Engineer: The target is a putative toxin-antitoxin system antitoxin component from Deinococci, and the binder is a 63-residue minibinder. These are the two chains.
Target sequence: MTATLHDPALESLALFGLHPRDTQEGIRYLLDGLPAEGWDRLLERLGVGERRLAWVVRIPPTTLHRRKQSGRFTPEESERLWRLARLVTHAAQVFRTPEGVARWFSRPNRALGGATPLEYARTPLGAEEVERVLERILDGGPA
Starting binder sequence: MTREERRQKRLMREILETIKELAKYEAPDDLMGIFEFFAEKYGLKKTEENREIAREYIKELFK

Structure prediction before any mutation:
Amino acid sequence: MTATLHDPALESLALFGLHPRDTQEGIRYLLDGLPAEGWDRLLERLGVGERRLAWVVRIPPTTLHRRKQSGRFTPEESERLWRLARLVTHAAQVFRTPEGVARWFSRPNRALGGATPLEYARTPLGAEEVERVLERILDGGPA
Amino acid sequence: MTREERRQKRLMREILETIKELAKYEAPDDLMGIFEFFAEKYGLKKTEENREIAREYIKELFK
């Protein structure tokens, strides 16, 4: 079995213009740092302003300015961006429109104690919980 | 009723039961998106009649 691996972890890297053939290549891209071009694509997919996205991924505005100049995020920043991009990729499998994805991420959700998915995505633990909510939907339906 | 018609009715019922459970957490227009996802995934015909049935069902859940 050598079928192409398709999962949000690797597919989400397309937001940064990257198309890893396997997990090993994806890991290398993350360790090299993600291209800054992905920033605007995340803004568009989430329907939020730059200040809100910077807050979610915990990149100070002055740092963000420098990353746009250098063209690349650090590995640590890239992990946070990738984590959010993976959630976006998951959500896009359920909600077929960009507006649906954006709305879901910004709306309070009782499964998250009334917080928004964007708020939860600020930490690894919160992002895992958002992922669980999405996976429950993706795997749900008729038994 | 044909075998396919029975399957479609069963699928609709089961999808809407899942929608009802998710309504504890998700908003109406998000539930409509989830309905569309389940219809595609499980082979429920994506007709305007079925969409209207789902919209009315979801509307009733939030009255």
How does the starting design sit?

Analyst: Two binder helices and the loop between them do the work. On helix 1, Leu11, Glu14 and Ile15 rest against the target's Pro142, Thr18 meets Gly141, and Tyr25 covers Arg110 and Ala111. In the loop, Glu26 hydrogen-bonds to the target's Trp104 and Asn109, while Ala27 touches Arg107. On helix 2, Asp29 and Asp30 form salt bridges with Arg103 and Arg107. Further along, Ile34, Phe37 and Phe38 cover a greasy stretch that includes the target's Phe95, Val94, Ile137 and Leu138, and Lys41 and Tyr42 hydrogen-bond to the backbone of Leu138 and Gly140. All of this, the structures as well as any talk of better or worse binding, is computer prediction and not measurement.

Engineer: The first candidate carries two swaps where helix 1 runs into the loop, Y25D and E26Q. What happens?

Analyst: It ranks level with the parent, so the starting design stays the parent. Asp25 still lies against the target's Arg110 and Ala111, as Tyr25 does, and Gln26 keeps the hydrogen bonds to Trp104 and Asn109. The likely reason is that glutamine, though uncharged, is close to glutamate in size and still polar. With both swaps made together, a small gain from one could hide a small loss from the other.

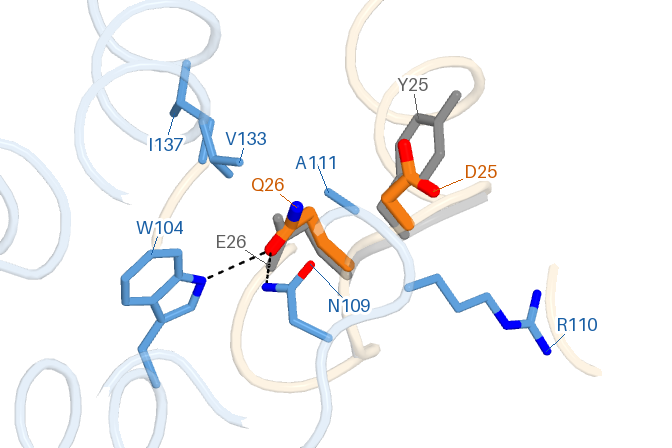
Close-up of Y25D and E26Q, with the old side chains in gray, the new ones in orange and the target's residues, including Trp104, Asn109, Arg110 and Ala111, in blue. Throughout, dashed lines are the polar contacts of just the one model drawn; some don't hold up in repeat predictions, and the text doesn't count them.

Engineer: Next is K24Q with D29Y, one swap near the end of helix 1 and one at the start of helix 2.

Analyst: This candidate ranks far worse, and the parent is unchanged. In the parent, Lys24 only grazes the target's Arg110, but Asp29 lies against Arg103 and bridges both Arg103 and Arg107. With the swaps, the model no longer settles on a clear placement for the binder, so there are no new contacts to read. A plausible cause is the loss of a negative charge facing two arginines, since tyrosine is neutral. The pair is not separated, so K24Q may contribute.

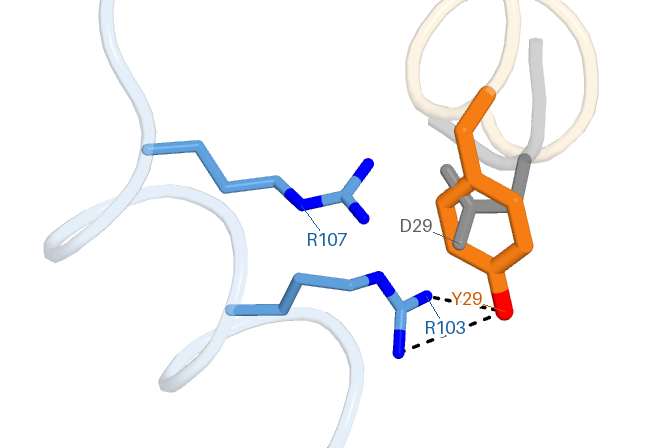
Close-up of D29Y beside the target's Arg103 and Arg107.

Engineer: And the neighbouring acid, with D30R alone?

Analyst: The swap is predicted to destabilize the complex by a large margin, so the parent stands. Asp30 normally touches the target's Phe95 and Trp104 and forms salt bridges with Arg103 and Arg107. Arginine reverses the charge, and like charges repel, which probably explains why the model finds no dependable placement for this candidate.

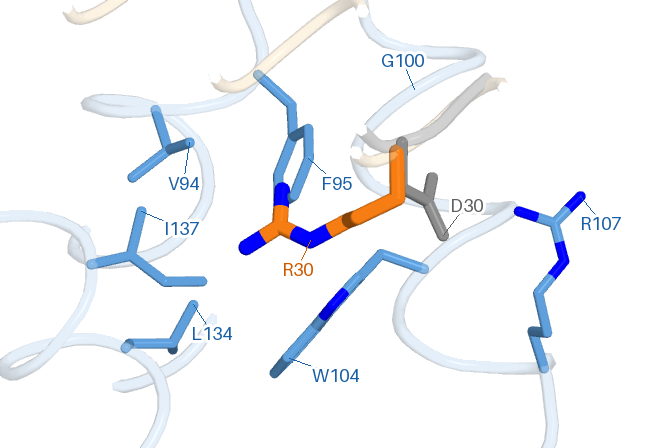
Close-up of D30R, laid onto the parent's pose, near the target's Phe95, Trp104 and Arg107.

Engineer: Now something on helix 3: R51I.

Analyst: It outperforms the parent in silico and becomes the new parent. The contacts don't say why. Neither Arg51 nor Ile51 has a steady contact with the target, so the gain can't be traced to the interface. An effect on the binder's own fold is possible, but nothing here shows it.

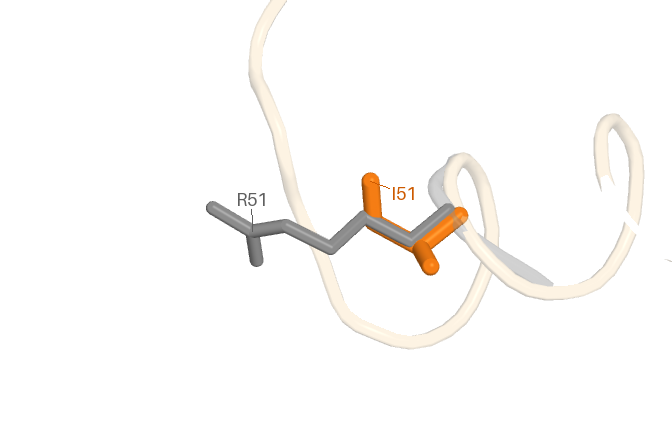
Close-up of R51I on helix 3, where no target residue is close enough to be drawn.

Engineer: With Ile51 in place, the next candidate is G33E, in the middle of helix 2.

Analyst: A large predicted gain, and Glu33 joins Ile51 in the parent. Gly33 has no side chain to offer and only grazes the target's Val94. Glu33 lies against Phe95, hydrogen-bonds to Thr97 and forms a salt bridge with Arg103. On helix 1, Thr18 also picks up contact with the target's Gly140 and a hydrogen bond to the backbone of Gly141. The gain probably comes from a negative charge placed where the target offers a positive one.

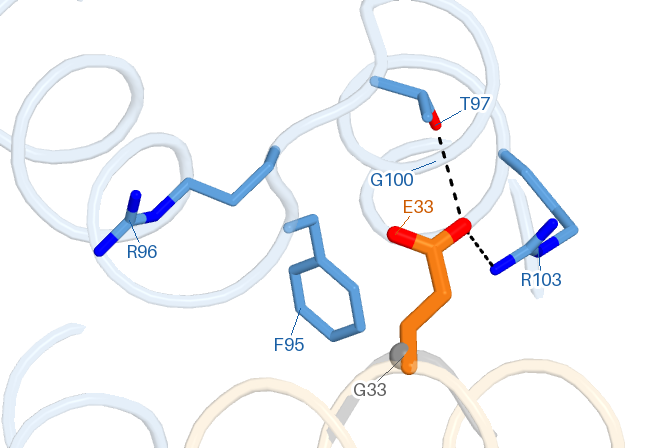
Close-up of G33E with the target's Phe95, Thr97 and Arg103.

Engineer: Back to the loop for A27Q.

Analyst: No real change in rank, so alanine stays. Both Ala27 and Gln27 rest against the target's Arg107, and the longer polar side chain adds no other contact. That fits a position where the extra length finds nothing further to hold.

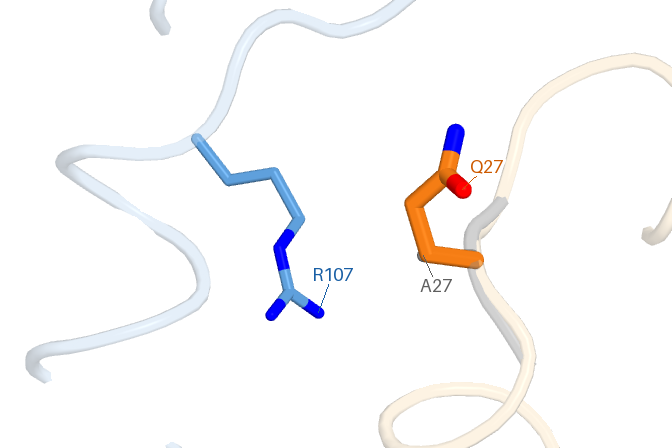
Close-up of A27Q at the target's Arg107.

Engineer: Then a pair: F38Y on helix 2 and K59E on helix 3.

Analyst: The modelled interface improves, and both swaps are carried forward. Phe38 already lies against the target's Ile137, Gly140 and Gly141. Tyr38 keeps all three contacts and adds a hydrogen bond to the backbone of Ile137. Position 59 has no steady contact with the target before or after. The tyrosine's added hydroxyl is the visible candidate for the gain, but the two swaps come together, so the credit stays open.

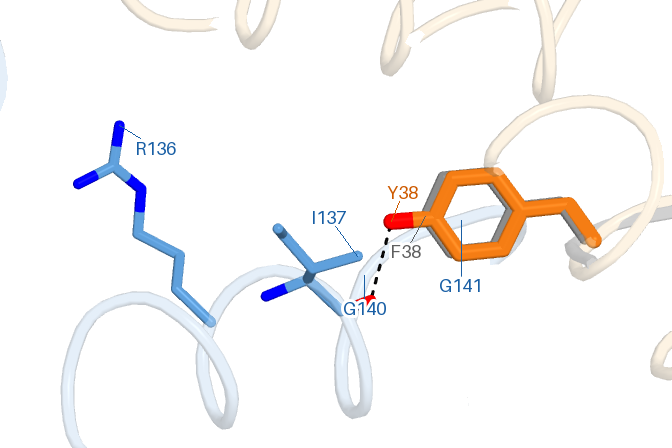
Close-up of F38Y with the target's Ile137, Gly140 and Gly141.

Engineer: Position 38 comes up again, this time as Y38W, together with D29E.

Analyst: This one ranks worse, so Tyr38 and Asp29 stay. Trp38 holds the same target residues and even adds a hydrogen bond to the backbone of Gly140. Glu29 still touches Arg103 but keeps only the salt bridge with Arg107. On helix 1, Thr18 loses Gly140 and Leu22 loses Ile137. The larger tryptophan may crowd its surroundings, or the longer acid may suit its site less well; the pair can't tell us which.

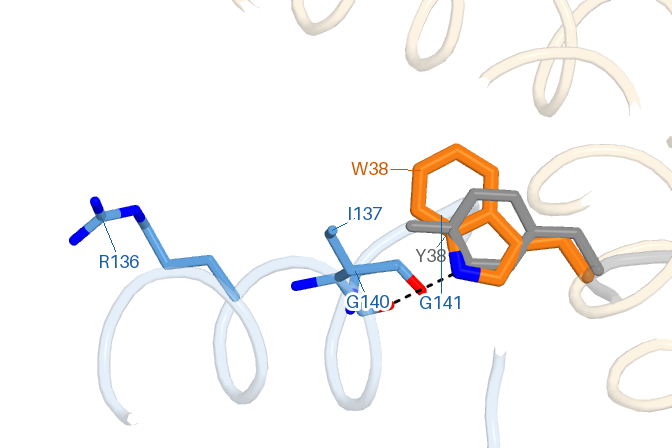
Close-up of Y38W with the target's Ile137, Gly140 and Gly141.

Engineer: Next, E26R in the loop, on its own.

Analyst: It underperforms badly in silico, and the parent keeps Glu26. That residue hydrogen-bonds to the target's Trp104 and Asn109. With arginine there, the model gives no placement firm enough to read. The target has several arginines nearby, among them Arg107 and Arg110, so a positive charge is probably unwelcome.

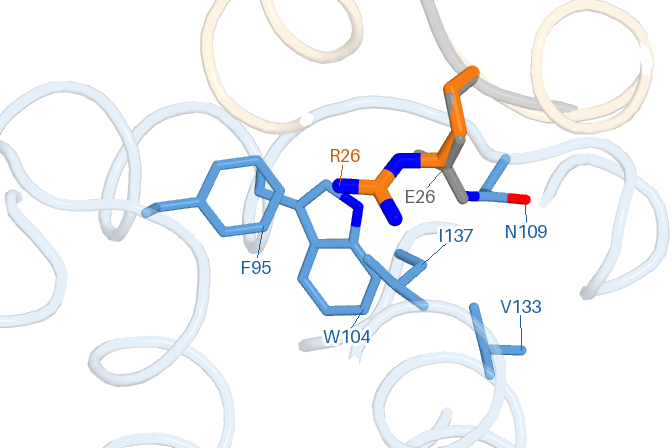
Close-up of E26R, laid onto the parent's pose, near the target's Trp104 and Asn109.

Engineer: D29E returns, now paired with I15L on helix 1.

Analyst: Again a predicted loss, and the parent is kept. Leu15 still touches the target's Pro142, as Ile15 does. Glu29 again keeps its contact with Arg103 and its bridge to Arg107, but not the bridge to Arg103. Leu11, Thr18 and Leu22 also lose contacts, with Pro142, Gly140 and Ile137 respectively. Both candidates with D29E rank worse and show the same missing bridge, which suggests that the acid's length matters here. Neither tests the swap alone, though.

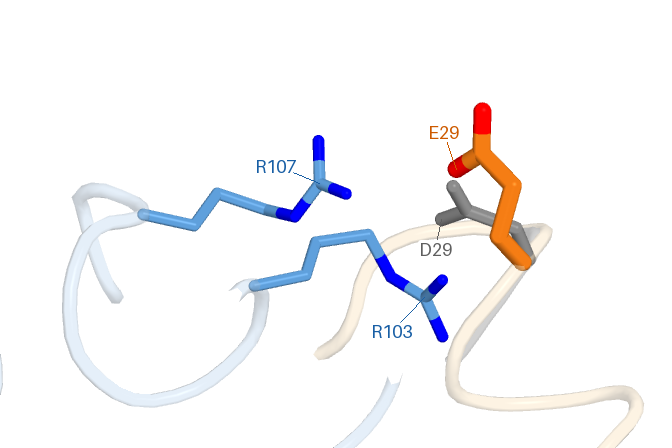
Close-up of D29E with the target's Arg103 and Arg107.

Engineer: What about D30V, which removes the charge at position 30 without reversing it?

Analyst: The complex is predicted to be strongly destabilized, and Asp30 remains. Val30 still lies against the target's Phe95 and Trp104, but the salt bridges with Arg103 and Arg107 are gone. Nearby, Glu33 loses its hydrogen bonds to Thr97 and to the backbone of Arg96, and Thr18 loses its contact with Gly140. Greasy contact alone does not seem to make up for the missing negative charge.

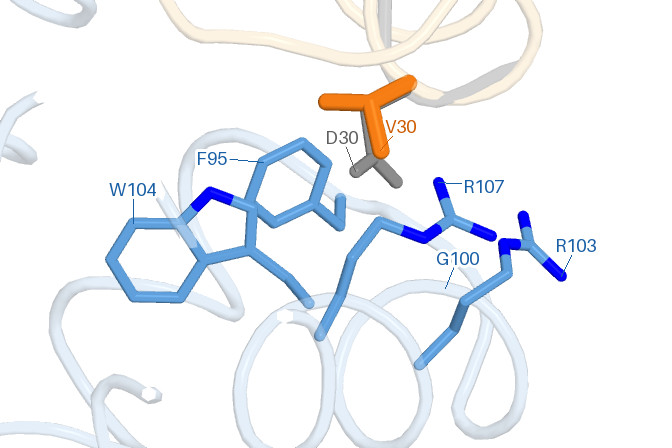
Close-up of D30V with the target's Phe95, Arg103, Trp104 and Arg107.

Engineer: Y25D now gets a test by itself.

Analyst: It ranks about even with the parent, which keeps Tyr25. The contacts look richer: Asp25 still rests against the target's Arg110 and Ala111, and gains a salt bridge with Arg136 and a hydrogen bond to the backbone of Ala111. Perhaps losing the broad aromatic ring cancels the benefit, but the contacts don't settle it. It is a useful reminder that a longer list of contacts need not mean a better rank.

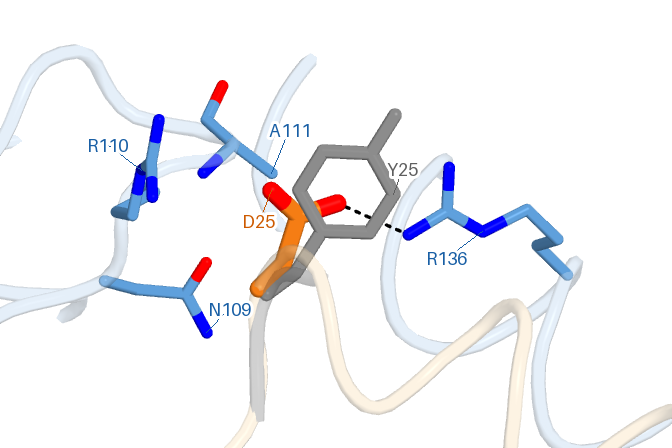
Close-up of Y25D with the target's Arg110, Ala111 and Arg136.

Engineer: And E26M, a greasy side chain at the loop position?

Analyst: Far worse than the parent, so Glu26 stays. Met26 turns to the target's Ile137 and gives up the hydrogen bonds to Trp104 and Asn109. Asp29 loses its bridge to Arg103, and Thr18 its contact with Gly140. Methionine can't replace those side-chain hydrogen bonds, and that is the likely cost.

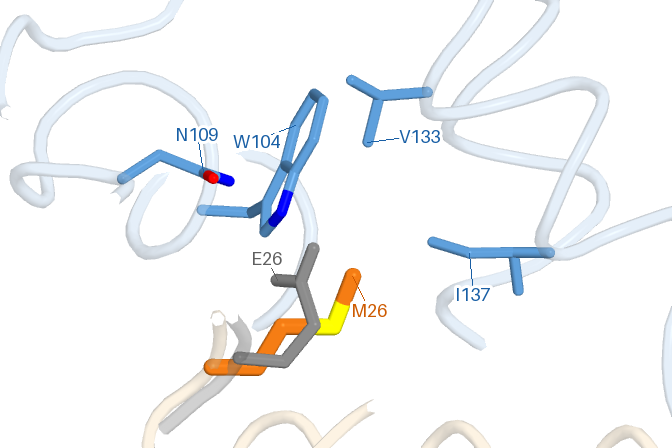
Close-up of E26M with the target's Trp104, Asn109 and Ile137.

Engineer: Next are two charged swaps on helix 2: D30E and E33R.

Analyst: A large predicted loss, and the parent holds. Asp30 bridges Arg103 and Arg107, while Glu33 bridges Arg103 and hydrogen-bonds to Thr97 and the backbone of Arg96. With both changed, the model finds no reliable placement. E33R puts a positive charge next to the target's Arg103, a likely source of trouble. D30E keeps the charge but lengthens the side chain, and its share is unknown.

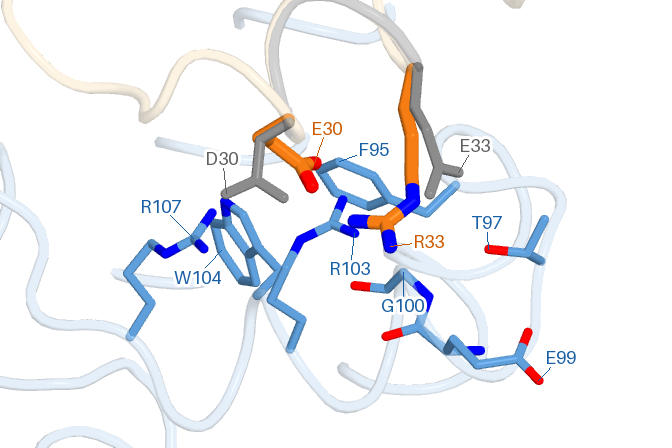
Close-up of D30E and E33R, laid onto the parent's pose, near the target's Phe95, Thr97, Arg103 and Arg107.

Engineer: Now I15W on helix 1 with Y42F on helix 2.

Analyst: The modelled interface deteriorates sharply, and neither swap is kept. Ile15 rests against the target's Pro142. Tyr42 touches Gly141 and Pro142 and hydrogen-bonds to the backbone of Gly140. The candidate has no well-defined placement. Tryptophan is much bulkier than isoleucine, and phenylalanine lacks the hydroxyl tyrosine uses for its hydrogen bond. Either could be responsible.

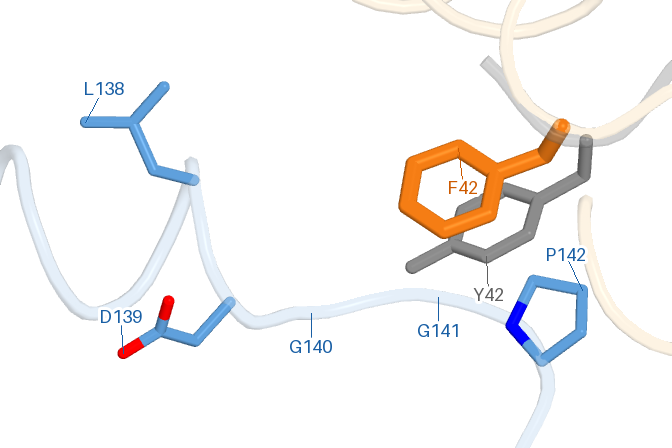
Close-up of Y42F, laid onto the parent's pose, near the target's Gly140, Gly141 and Pro142.

Engineer: K41W, also on helix 2?

Analyst: It ranks far below the parent, so Lys41 stays. That lysine hydrogen-bonds to the backbone of the target's Leu138. With tryptophan, the model can't place the binder with any assurance. A bulky, rigid aromatic is probably a poor stand-in for a slim, flexible, charged side chain here.

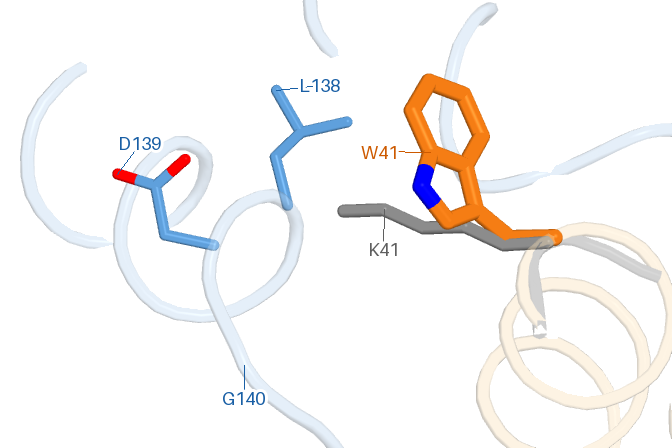
Close-up of K41W, laid onto the parent's pose, near the target's Leu138, Asp139 and Gly140.

Engineer: Then D29W with K41Y.

Analyst: Much worse in the predictions, and the parent is unchanged. Trp29 still lies against the target's Arg103 but has no charge to bridge it or Arg107. Tyr41 has no steady contact, so the hydrogen bond to the backbone of Leu138 goes. Glu33 also loses its hydrogen bonds to Thr97 and the backbone of Arg96. A new hydrogen bond from the backbone of Lys24 to Arg110 doesn't compensate. Lost charge at position 29 is a reasonable suspect, but the swaps aren't separated.

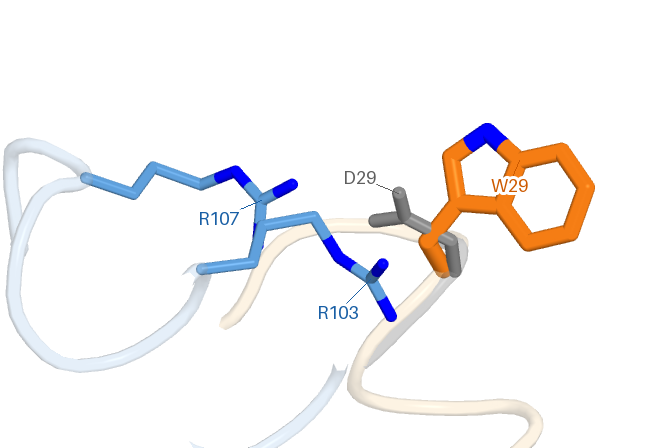
Close-up of D29W with the target's Arg103 and Arg107.

Engineer: That is the last candidate. Which design stands as the best?

Analyst: The parent carrying R51I, G33E, F38Y and K59E, which ranks far better than the starting design.
Best design sequence: MTREERRQKRLMREILETIKELAKYEAPDDLMEIFEFYAEKYGLKKTEENIEIAREYIEELFK

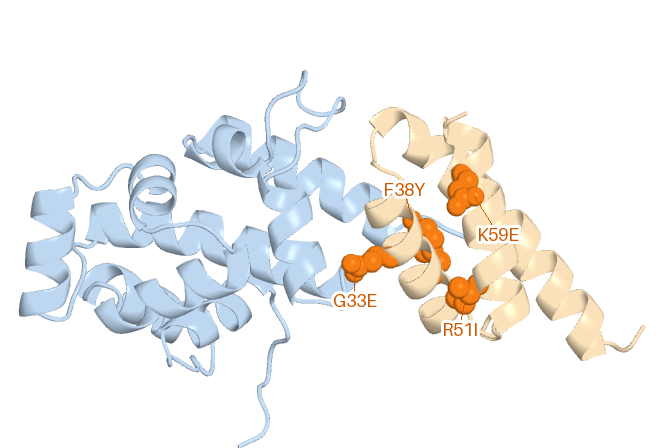
The whole complex of the best design, with the target in pale blue, the binder in pale orange and the side chains that differ from the start as orange spheres.

Engineer: So what does this target want from a binder?

Analyst: Above all, the predictions favor negative charge facing the target's Arg103 and Arg107. Position 30 is the clearest case: losing or reversing the charge there is costly, and glutamate is tested only alongside E33R. Position 29 favors aspartate, though every swap there comes with another. Glutamate at 33 is the best-supported gain, since G33E is tested alone.

Position 26 needs a side chain that can hydrogen-bond to Trp104 and Asn109. Glutamate does this and glutamine seems tolerated, while methionine and arginine are predicted to be poor. Lysine suits 41, where tryptophan alone fails. At 38, an aromatic that also reaches the backbone of Ile137 looks good, with tyrosine favored over tryptophan, but only in paired tests. Keep Ile15 and Tyr42 near Pro142, with the same caution. Positions 25 and 27 are more forgiving.

Avoid positive charge near those arginines, and don't expect greasy contact to replace a lost salt bridge or hydrogen bond. Finally, R51I ranks better without touching the target, so an interface view alone doesn't explain everything.